# Side-chain recognition between a minibinder and a DUF4304 protein

The target is a DUF4304 domain-containing protein from Bacteroidota.

Target sequence: MGLFFKVSDDKLLEVRNKIFREKGIPALEKNGFRKSPFSTAWFGKDDIGGFTYQMCRLSQNTRLEIVETIIARGDRWIQIYLNIFELRPQVASPEQLKGVDGLKYDLPPNSLTRMRLRVDDFKGMPLFNFVEHKLKSFNSESGLKKRAEELGDLIEKDLTNIDSFIKKWHELHQPNVTDWSGNRVK

Starting minibinder: GVEERRRLLREILREAEKPGGRYDLYQAAKLAKHIVRTHPDAEAVRRAIRRILRGFPVSEPILLPVVDRA

All structures and binding effects described here are computed estimates, and confirming them would take experiments.

## The second helix of the binder

The first mutant carries R22N. Binder Arg22, in the second helix, only grazes target Ala72, Arg73 and Gln79. The mutant is predicted to bind better, and the change is carried forward. Asn22 forms a hydrogen bond to target Asp75. Farther along the helix, binder Leu31 comes to rest on target Leu107, while binder Lys30 loses its salt bridge to target Glu68. A short, neutral amide probably suits this spot because it can reach the aspartate without bringing a positive charge near target Arg73.

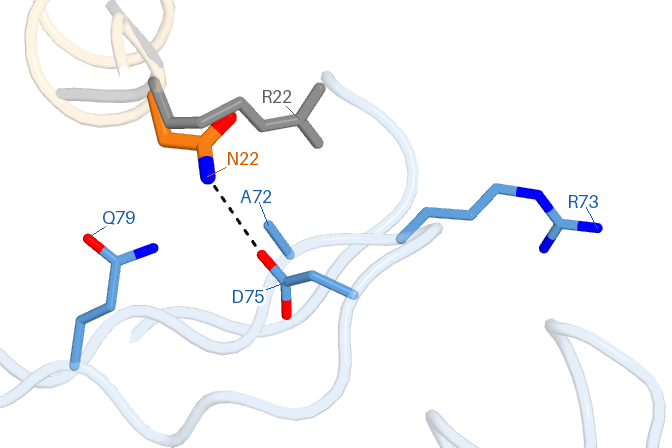
R22N is shown with the old side chain in gray, the new one in orange, and target Ala72, Arg73, Asp75 and Gln79 in blue. Only one of the repeated predictions is pictured each time, with dashes for its possible hydrogen bonds; the text follows the consensus of the predictions, so the two can differ.

Q27E/K30R alters two polar residues. Binder Gln27 hydrogen-bonds to target Ser111 and the backbone of Asp106. Binder Lys30 lies against target Trp42 and Leu103, bonds to the Thr40 backbone and pairs with Asp106. Predicted affinity falls far below that of the best design so far. Glu27 gains a salt bridge to target Arg114 and Arg30 gains one to target Glu68, but both backbone bonds disappear, and binder Tyr26 loses its hold on Glu68. The new charge pairs apparently fail to repay what they displace, though neither change can be blamed alone.

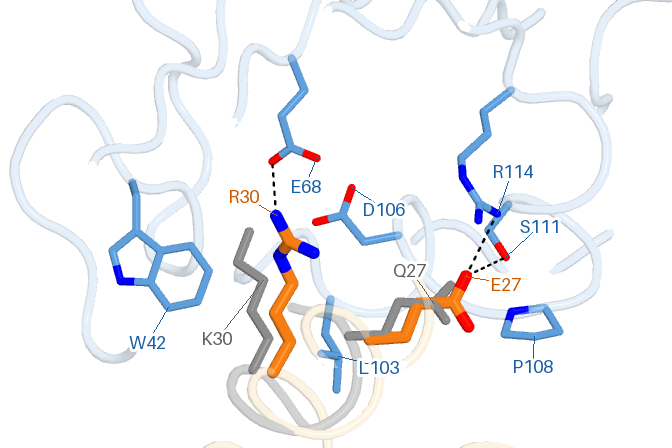
Q27E/K30R is shown among target residues including Trp42, Glu68, Asp106, Ser111 and Arg114.

## The binding helix and its surrounding scaffold

G1S replaces the binder's N-terminal glycine, which has no lasting contact with the target. This mutant comes out behind in the prediction. Serine makes no lasting contact either, so the interface does not explain the loss.

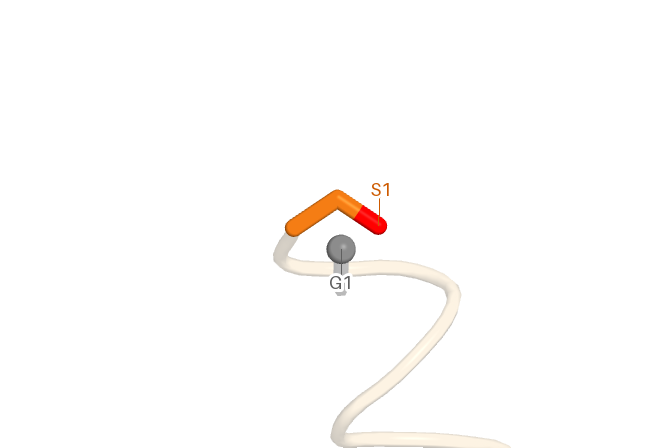
G1S is shown with no target residue near enough to draw.

In L8F/Y26H/A29S, the replaced residues have quite different roles. Binder Leu8, in the first helix, rests on target Pro108, and binder Ala29 just brushes target Trp42 and Ile48. Binder Tyr26 fits among target Trp42, Thr52, Glu68, Ile70 and Asp106, with a hydrogen bond to Glu68. The result is a large predicted loss. The mutant cannot be placed reliably on the target, so its contacts are unknown. Shrinking the well-surrounded tyrosine is a plausible cause, but the other changes may contribute.

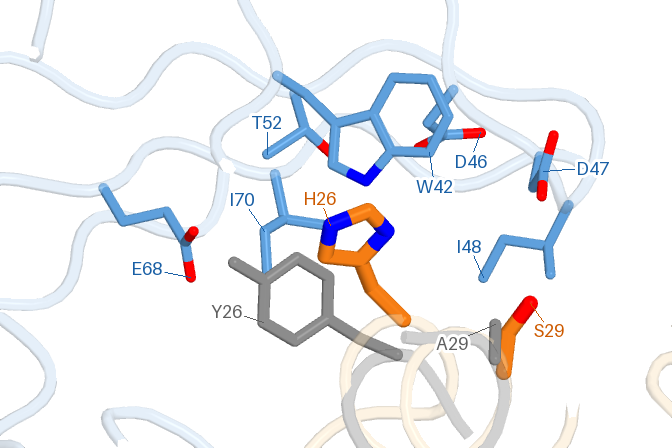
The Y26H and A29S changes are shown with target residues including Trp42, Ile48, Thr52, Glu68 and Ile70.

R47E reverses a charge in the binder's third helix, where Arg47 has no regular partner on the target. The mutant is predicted to bind far worse, and no dependable binding arrangement emerges. Direct contacts do not account for this. One possibility is that the arginine helps stabilize the binder's own fold.

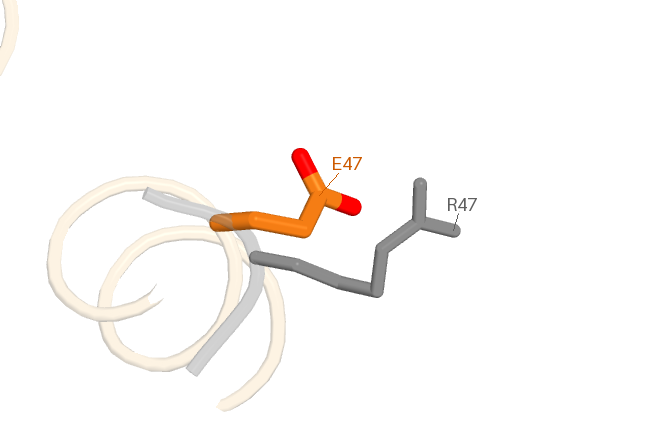
R47E is superimposed on the earlier design's pose, with no target residue close enough to appear.

## The aromatic and hydrophobic contacts

I12V/N22H/Y23T spans the first two helices. Binder Ile12 skims target Leu107 and Pro108, and binder Asn22 bonds to target Asp75. Binder Tyr23 lies against target Ile70, Tyr81 and Arg114 while hydrogen-bonding to Glu68. In the prediction, the combination comes out far behind. Val12 remains a marginal contact, His22 bonds to target Gln79 instead of Asp75, and Thr23 keeps only target Tyr81. Binder Tyr26 also loses its bond to Glu68. Threonine seems too small to cover the surface that the ring occupied, although its effect is not isolated here.

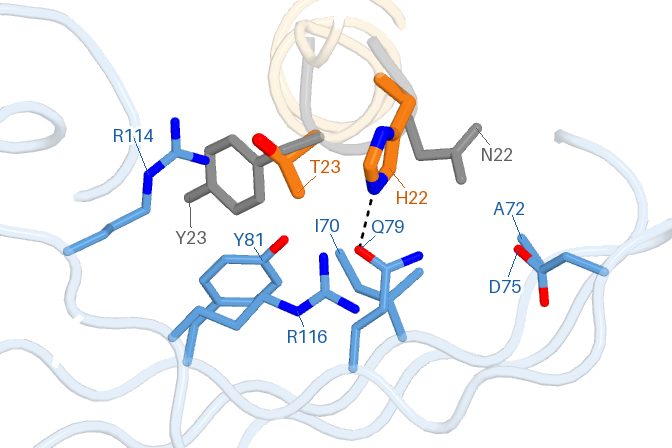
The N22H and Y23T changes are shown near target residues including Ile70, Asp75, Gln79, Tyr81 and Arg114.

A29I/L31M enlarges binder Ala29, which lightly touches target Trp42 and Ile48, and replaces binder Leu31, which leans on target Leu107. Predicted affinity falls sharply, and the position of the binder becomes uncertain. A branched isoleucine may crowd the space that alanine occupies, or flexible methionine may fit less snugly than leucine.

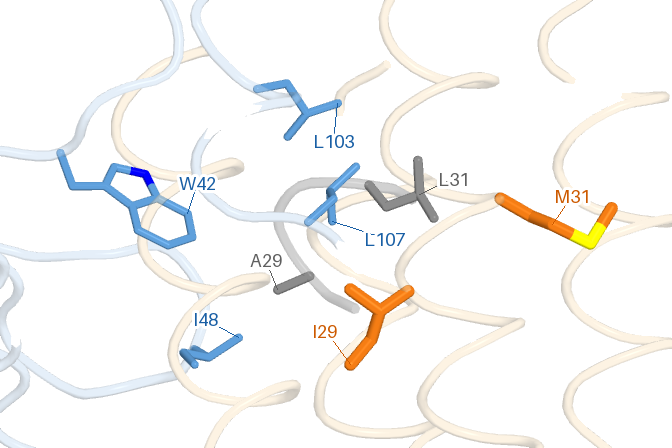
A29I/L31M is laid onto the earlier design's pose beside target Trp42, Ile48, Leu103 and Leu107.

Y23W changes only binder Tyr23, with its ring on target Ile70, Tyr81 and Arg114 and its hydrogen bond to Glu68. A large predicted loss follows. Tryptophan lies against the same residues but makes no bond to the glutamate. This suggests that covering the patch is not enough, and that tyrosine's shape and hydroxyl group both matter.

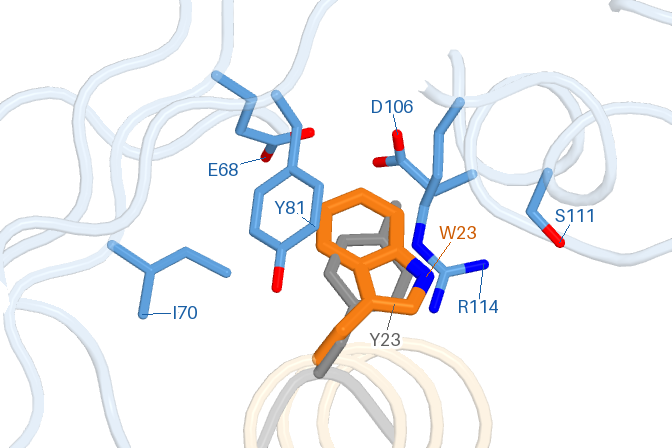
Y23W is shown with target Glu68, Ile70, Tyr81, Asp106, Ser111 and Arg114.

Y23M exchanges the same ring, and its bond to target Glu68, for a flexible, sulfur-containing chain. The mutant is predicted to bind far worse than the best design so far. No trustworthy complex is available to inspect, but methionine has neither a flat face nor a hydroxyl, which fits the idea that this site calls for both.

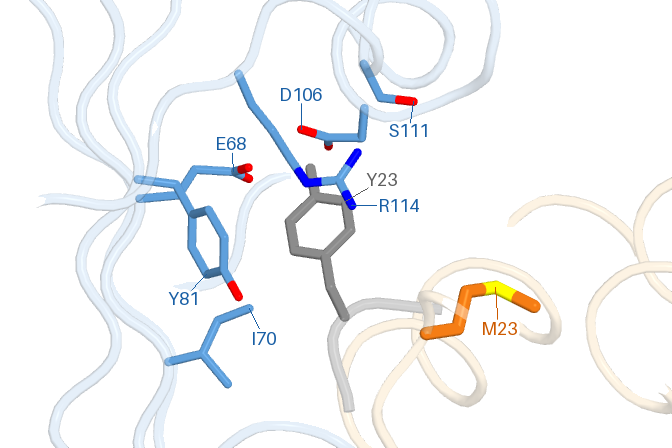
Y23M is overlaid on the earlier design's pose near target residues including Glu68, Ile70, Tyr81 and Arg114.

## The helix face opposite target Trp42, Asp106 and Leu107

K30S/H34W shortens one binder side chain and enlarges another a turn away. Lys30 touches target Trp42 and Leu103 and makes polar links to Thr40 and Asp106, while binder His34 rests on Leu103. The pair comes out far behind in the prediction, without a well-defined binding mode. Serine is uncharged and probably too short to reach the lysine's partners, and the bulky tryptophan may add difficulties of its own.

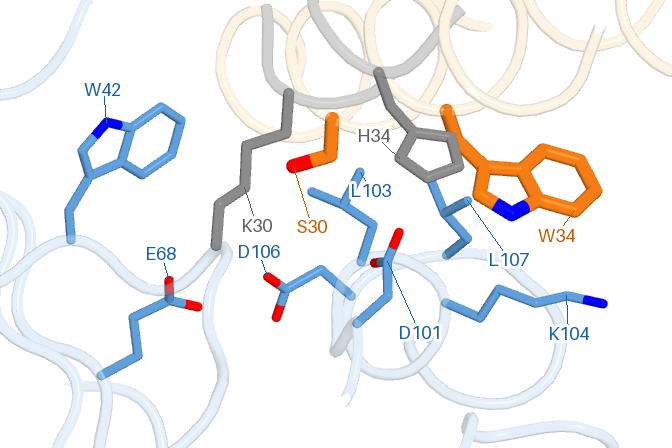
K30S/H34W is shown with target residues including Trp42, Asp101, Leu103, Asp106 and Leu107.

Q27M/A29V/K30E involves binder Gln27, which bonds to target Ser111 and the Asp106 backbone; binder Ala29, at the edge of target Trp42 and Ile48; and binder Lys30, the salt-bridge partner of Asp106. The predicted loss is large, and the new contacts cannot be assigned with confidence. Glutamate at position 30 would probably be repelled by target Asp106 and Glu68, and methionine cannot reproduce an amide's hydrogen bonds. How much each change costs remains unresolved.

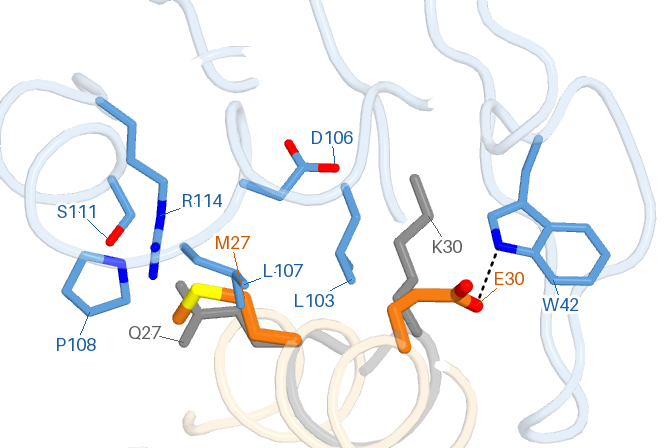
The Q27M and K30E changes are shown among target residues including Trp42, Leu103, Asp106, Ser111 and Arg114.

L31N puts a small amide where binder Leu31 meets target Leu107. Predicted affinity falls steeply, leaving no credible docked structure. The likely reason is that a leucine pair shields nonpolar surface from water, whereas asparagine would give up water without finding a polar partner on Leu107. Asparagine is also a poorer helix former.

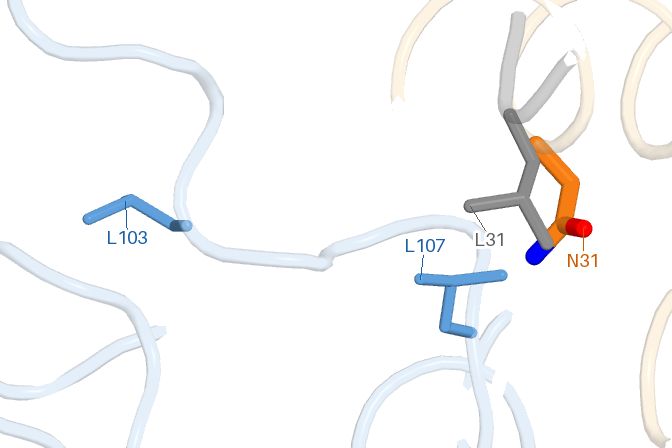
L31N is shown beside target Leu103 and Leu107.

L8Y/Y23F/K30Q enlarges binder Leu8 on target Pro108, removes the hydroxyl through which binder Tyr23 bonds to target Glu68, and neutralizes binder Lys30 opposite target Asp106. This mutant is predicted to bind much worse. Its placement is too uncertain to reveal contacts. Losing the hydroxyl and the charge together could explain the result, but a poor fit at position 8 cannot be excluded.

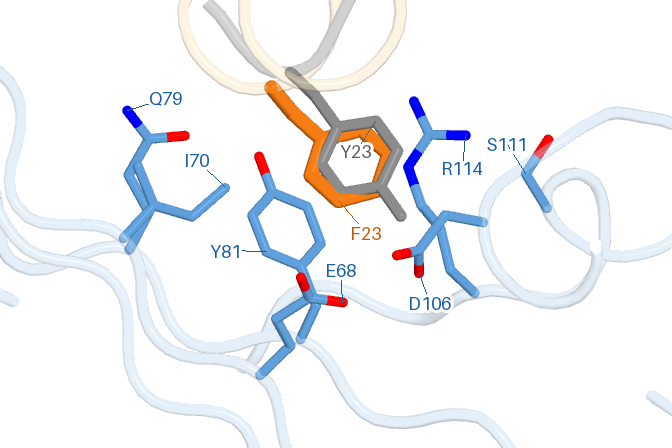
The Y23F change is shown with target residues including Glu68, Ile70, Tyr81 and Arg114.

Y26S acts on binder Tyr26 alone, which is surrounded by target Trp42, Thr52, Ile70 and Asp106 and bonded to Glu68. It comes out far behind in the prediction, with no settled position on the target. Serine retains a hydroxyl but holds it close to the backbone. The ring is therefore probably needed both to fill the space and to carry that group to its partner.

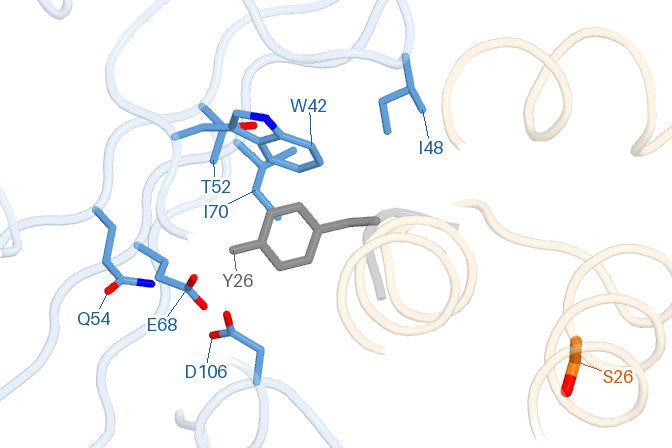
Y26S is placed on the earlier design's pose among target residues including Trp42, Thr52, Glu68, Ile70 and Asp106.

## The periphery and center of the interface

R6L/V58K/L64T alters the binder's first helix, a loop and the fourth helix. None of Arg6, Val58 and Leu64 is in sustained contact with the target. Predicted affinity rises, and all three changes join R22N in the best design so far. The new residues make no sustained contact either, so the gain has no direct explanation at the interface. An effect on the binder's fold is possible, but no single change can be credited.

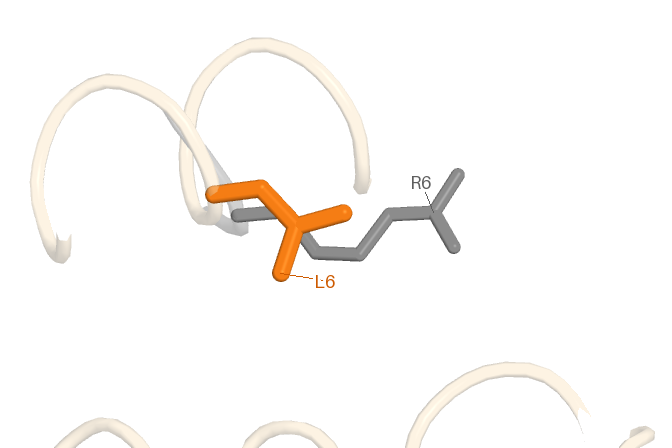
The R6L change is shown with no target residue within drawing distance.

K30I replaces a charged side chain with a branched hydrocarbon. In the updated design, binder Lys30 lies on target Trp42, bonds to the Thr40 backbone and forms salt bridges with Glu68 and Asp106. The change brings a large predicted loss. Ile30 nestles against target Trp42, Leu103 and Asp106, but the lysine's polar links are gone. Hydrogen bonds from binder Tyr23 to target Glu68 and from binder His34 to target Asp101 also disappear. Nonpolar contact seems unable to replace an amino group in this acidic setting.

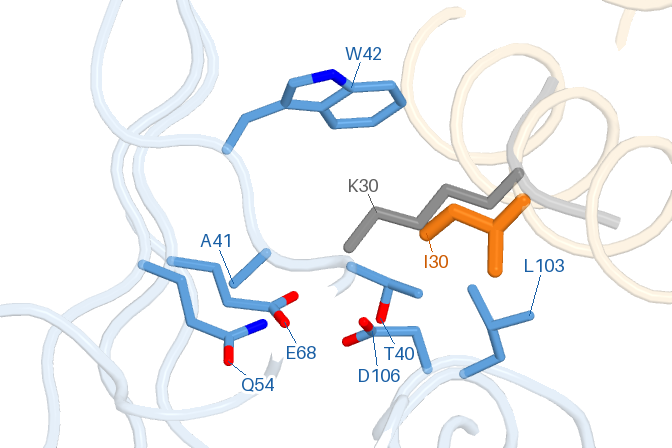
K30I is shown with target residues including Thr40, Trp42, Glu68, Leu103 and Asp106.

I12F/V45A changes binder Ile12, which scarcely reaches target Leu107 and Pro108, and binder Val45, a third-helix residue with no persistent target contact. The mutant is predicted to bind better, and both changes are kept. Phe12 settles against Pro108, and binder Asn22 adds contact with target Ala72. Binder Tyr23 and Tyr26 both gain hydrogen bonds to target Arg114, although Tyr23 gives up its packing there and its bond to target Glu68. Binder His34 loses its bond to target Asp101. Aromatic rings often pair well with proline, making Phe12 a plausible source of the gain, but V45A may share in it.

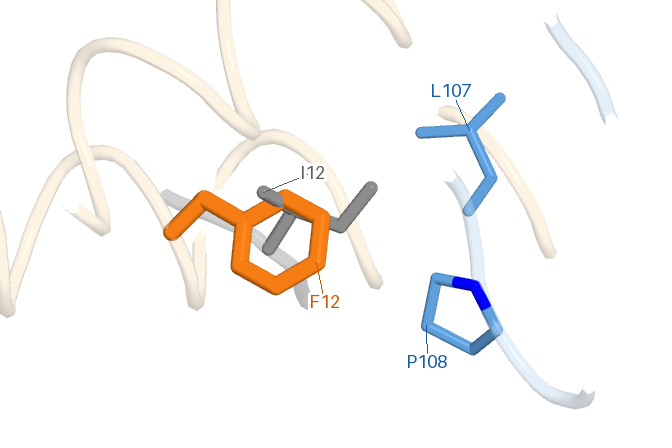
The I12F change is shown next to target Leu107 and Pro108.

## The interface as a whole

The best design overall carries R6L/I12F/N22 in the first half of the chain, with Asn22 supplied by R22N, and V45A/V58K/L64T in the second. It is predicted to bind far better than the starting design, and its interface is modelled with confidence.

Final minibinder: GVEERLRLLREFLREAEKPGGNYDLYQAAKLAKHIVRTHPDAEAARRAIRRILRGFPKSEPILTPVVDRA

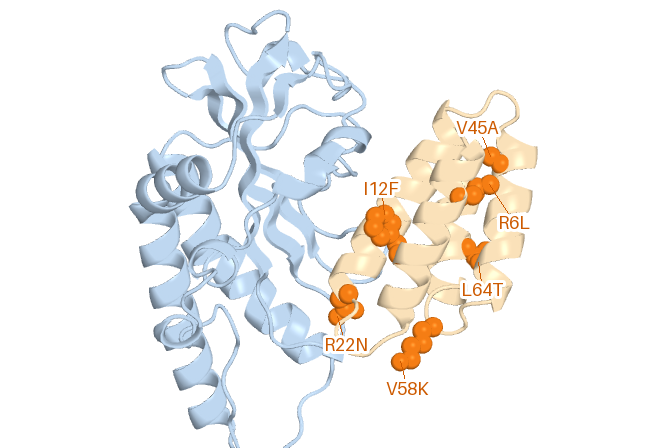
The final complex is shown with the target in pale blue, the binder in pale orange, and the side chains that differ from the start as orange spheres.

The predictions favor a binder whose second helix presents Tyr23, Tyr26 and Lys30. The tyrosines lay their rings across target Trp42, Ile70 and Tyr81 and find hydrogen-bond partners in Glu68 or Arg114. The lysine runs along target Trp42 and Leu103 and brings its amino group to Asp106 and the Thr40 backbone. Each appears to need nonpolar packing and a polar tip in the same side chain.

Around this center, the predictions favor a short amide at binder position 22, facing target Asp75, and leucine at position 31, facing target Leu107. Less certainly, because they were changed only in combinations, they favor binder Leu8 and Phe12 against target Pro108, a neutral hydrogen-bonding residue at 27 and a small one at 29. The final model also has salt bridges from binder Lys33 and Arg69 to target Asp47 and from binder Arg37 to target Asp101, which no mutant tests.

The changes to avoid, on these predictions, are replacing either central tyrosine, removing the charge of Lys30, and putting a small polar residue in place of Leu31. Binder positions away from the target also need care, since changes there can raise predicted affinity or, as with R47E, lower it greatly.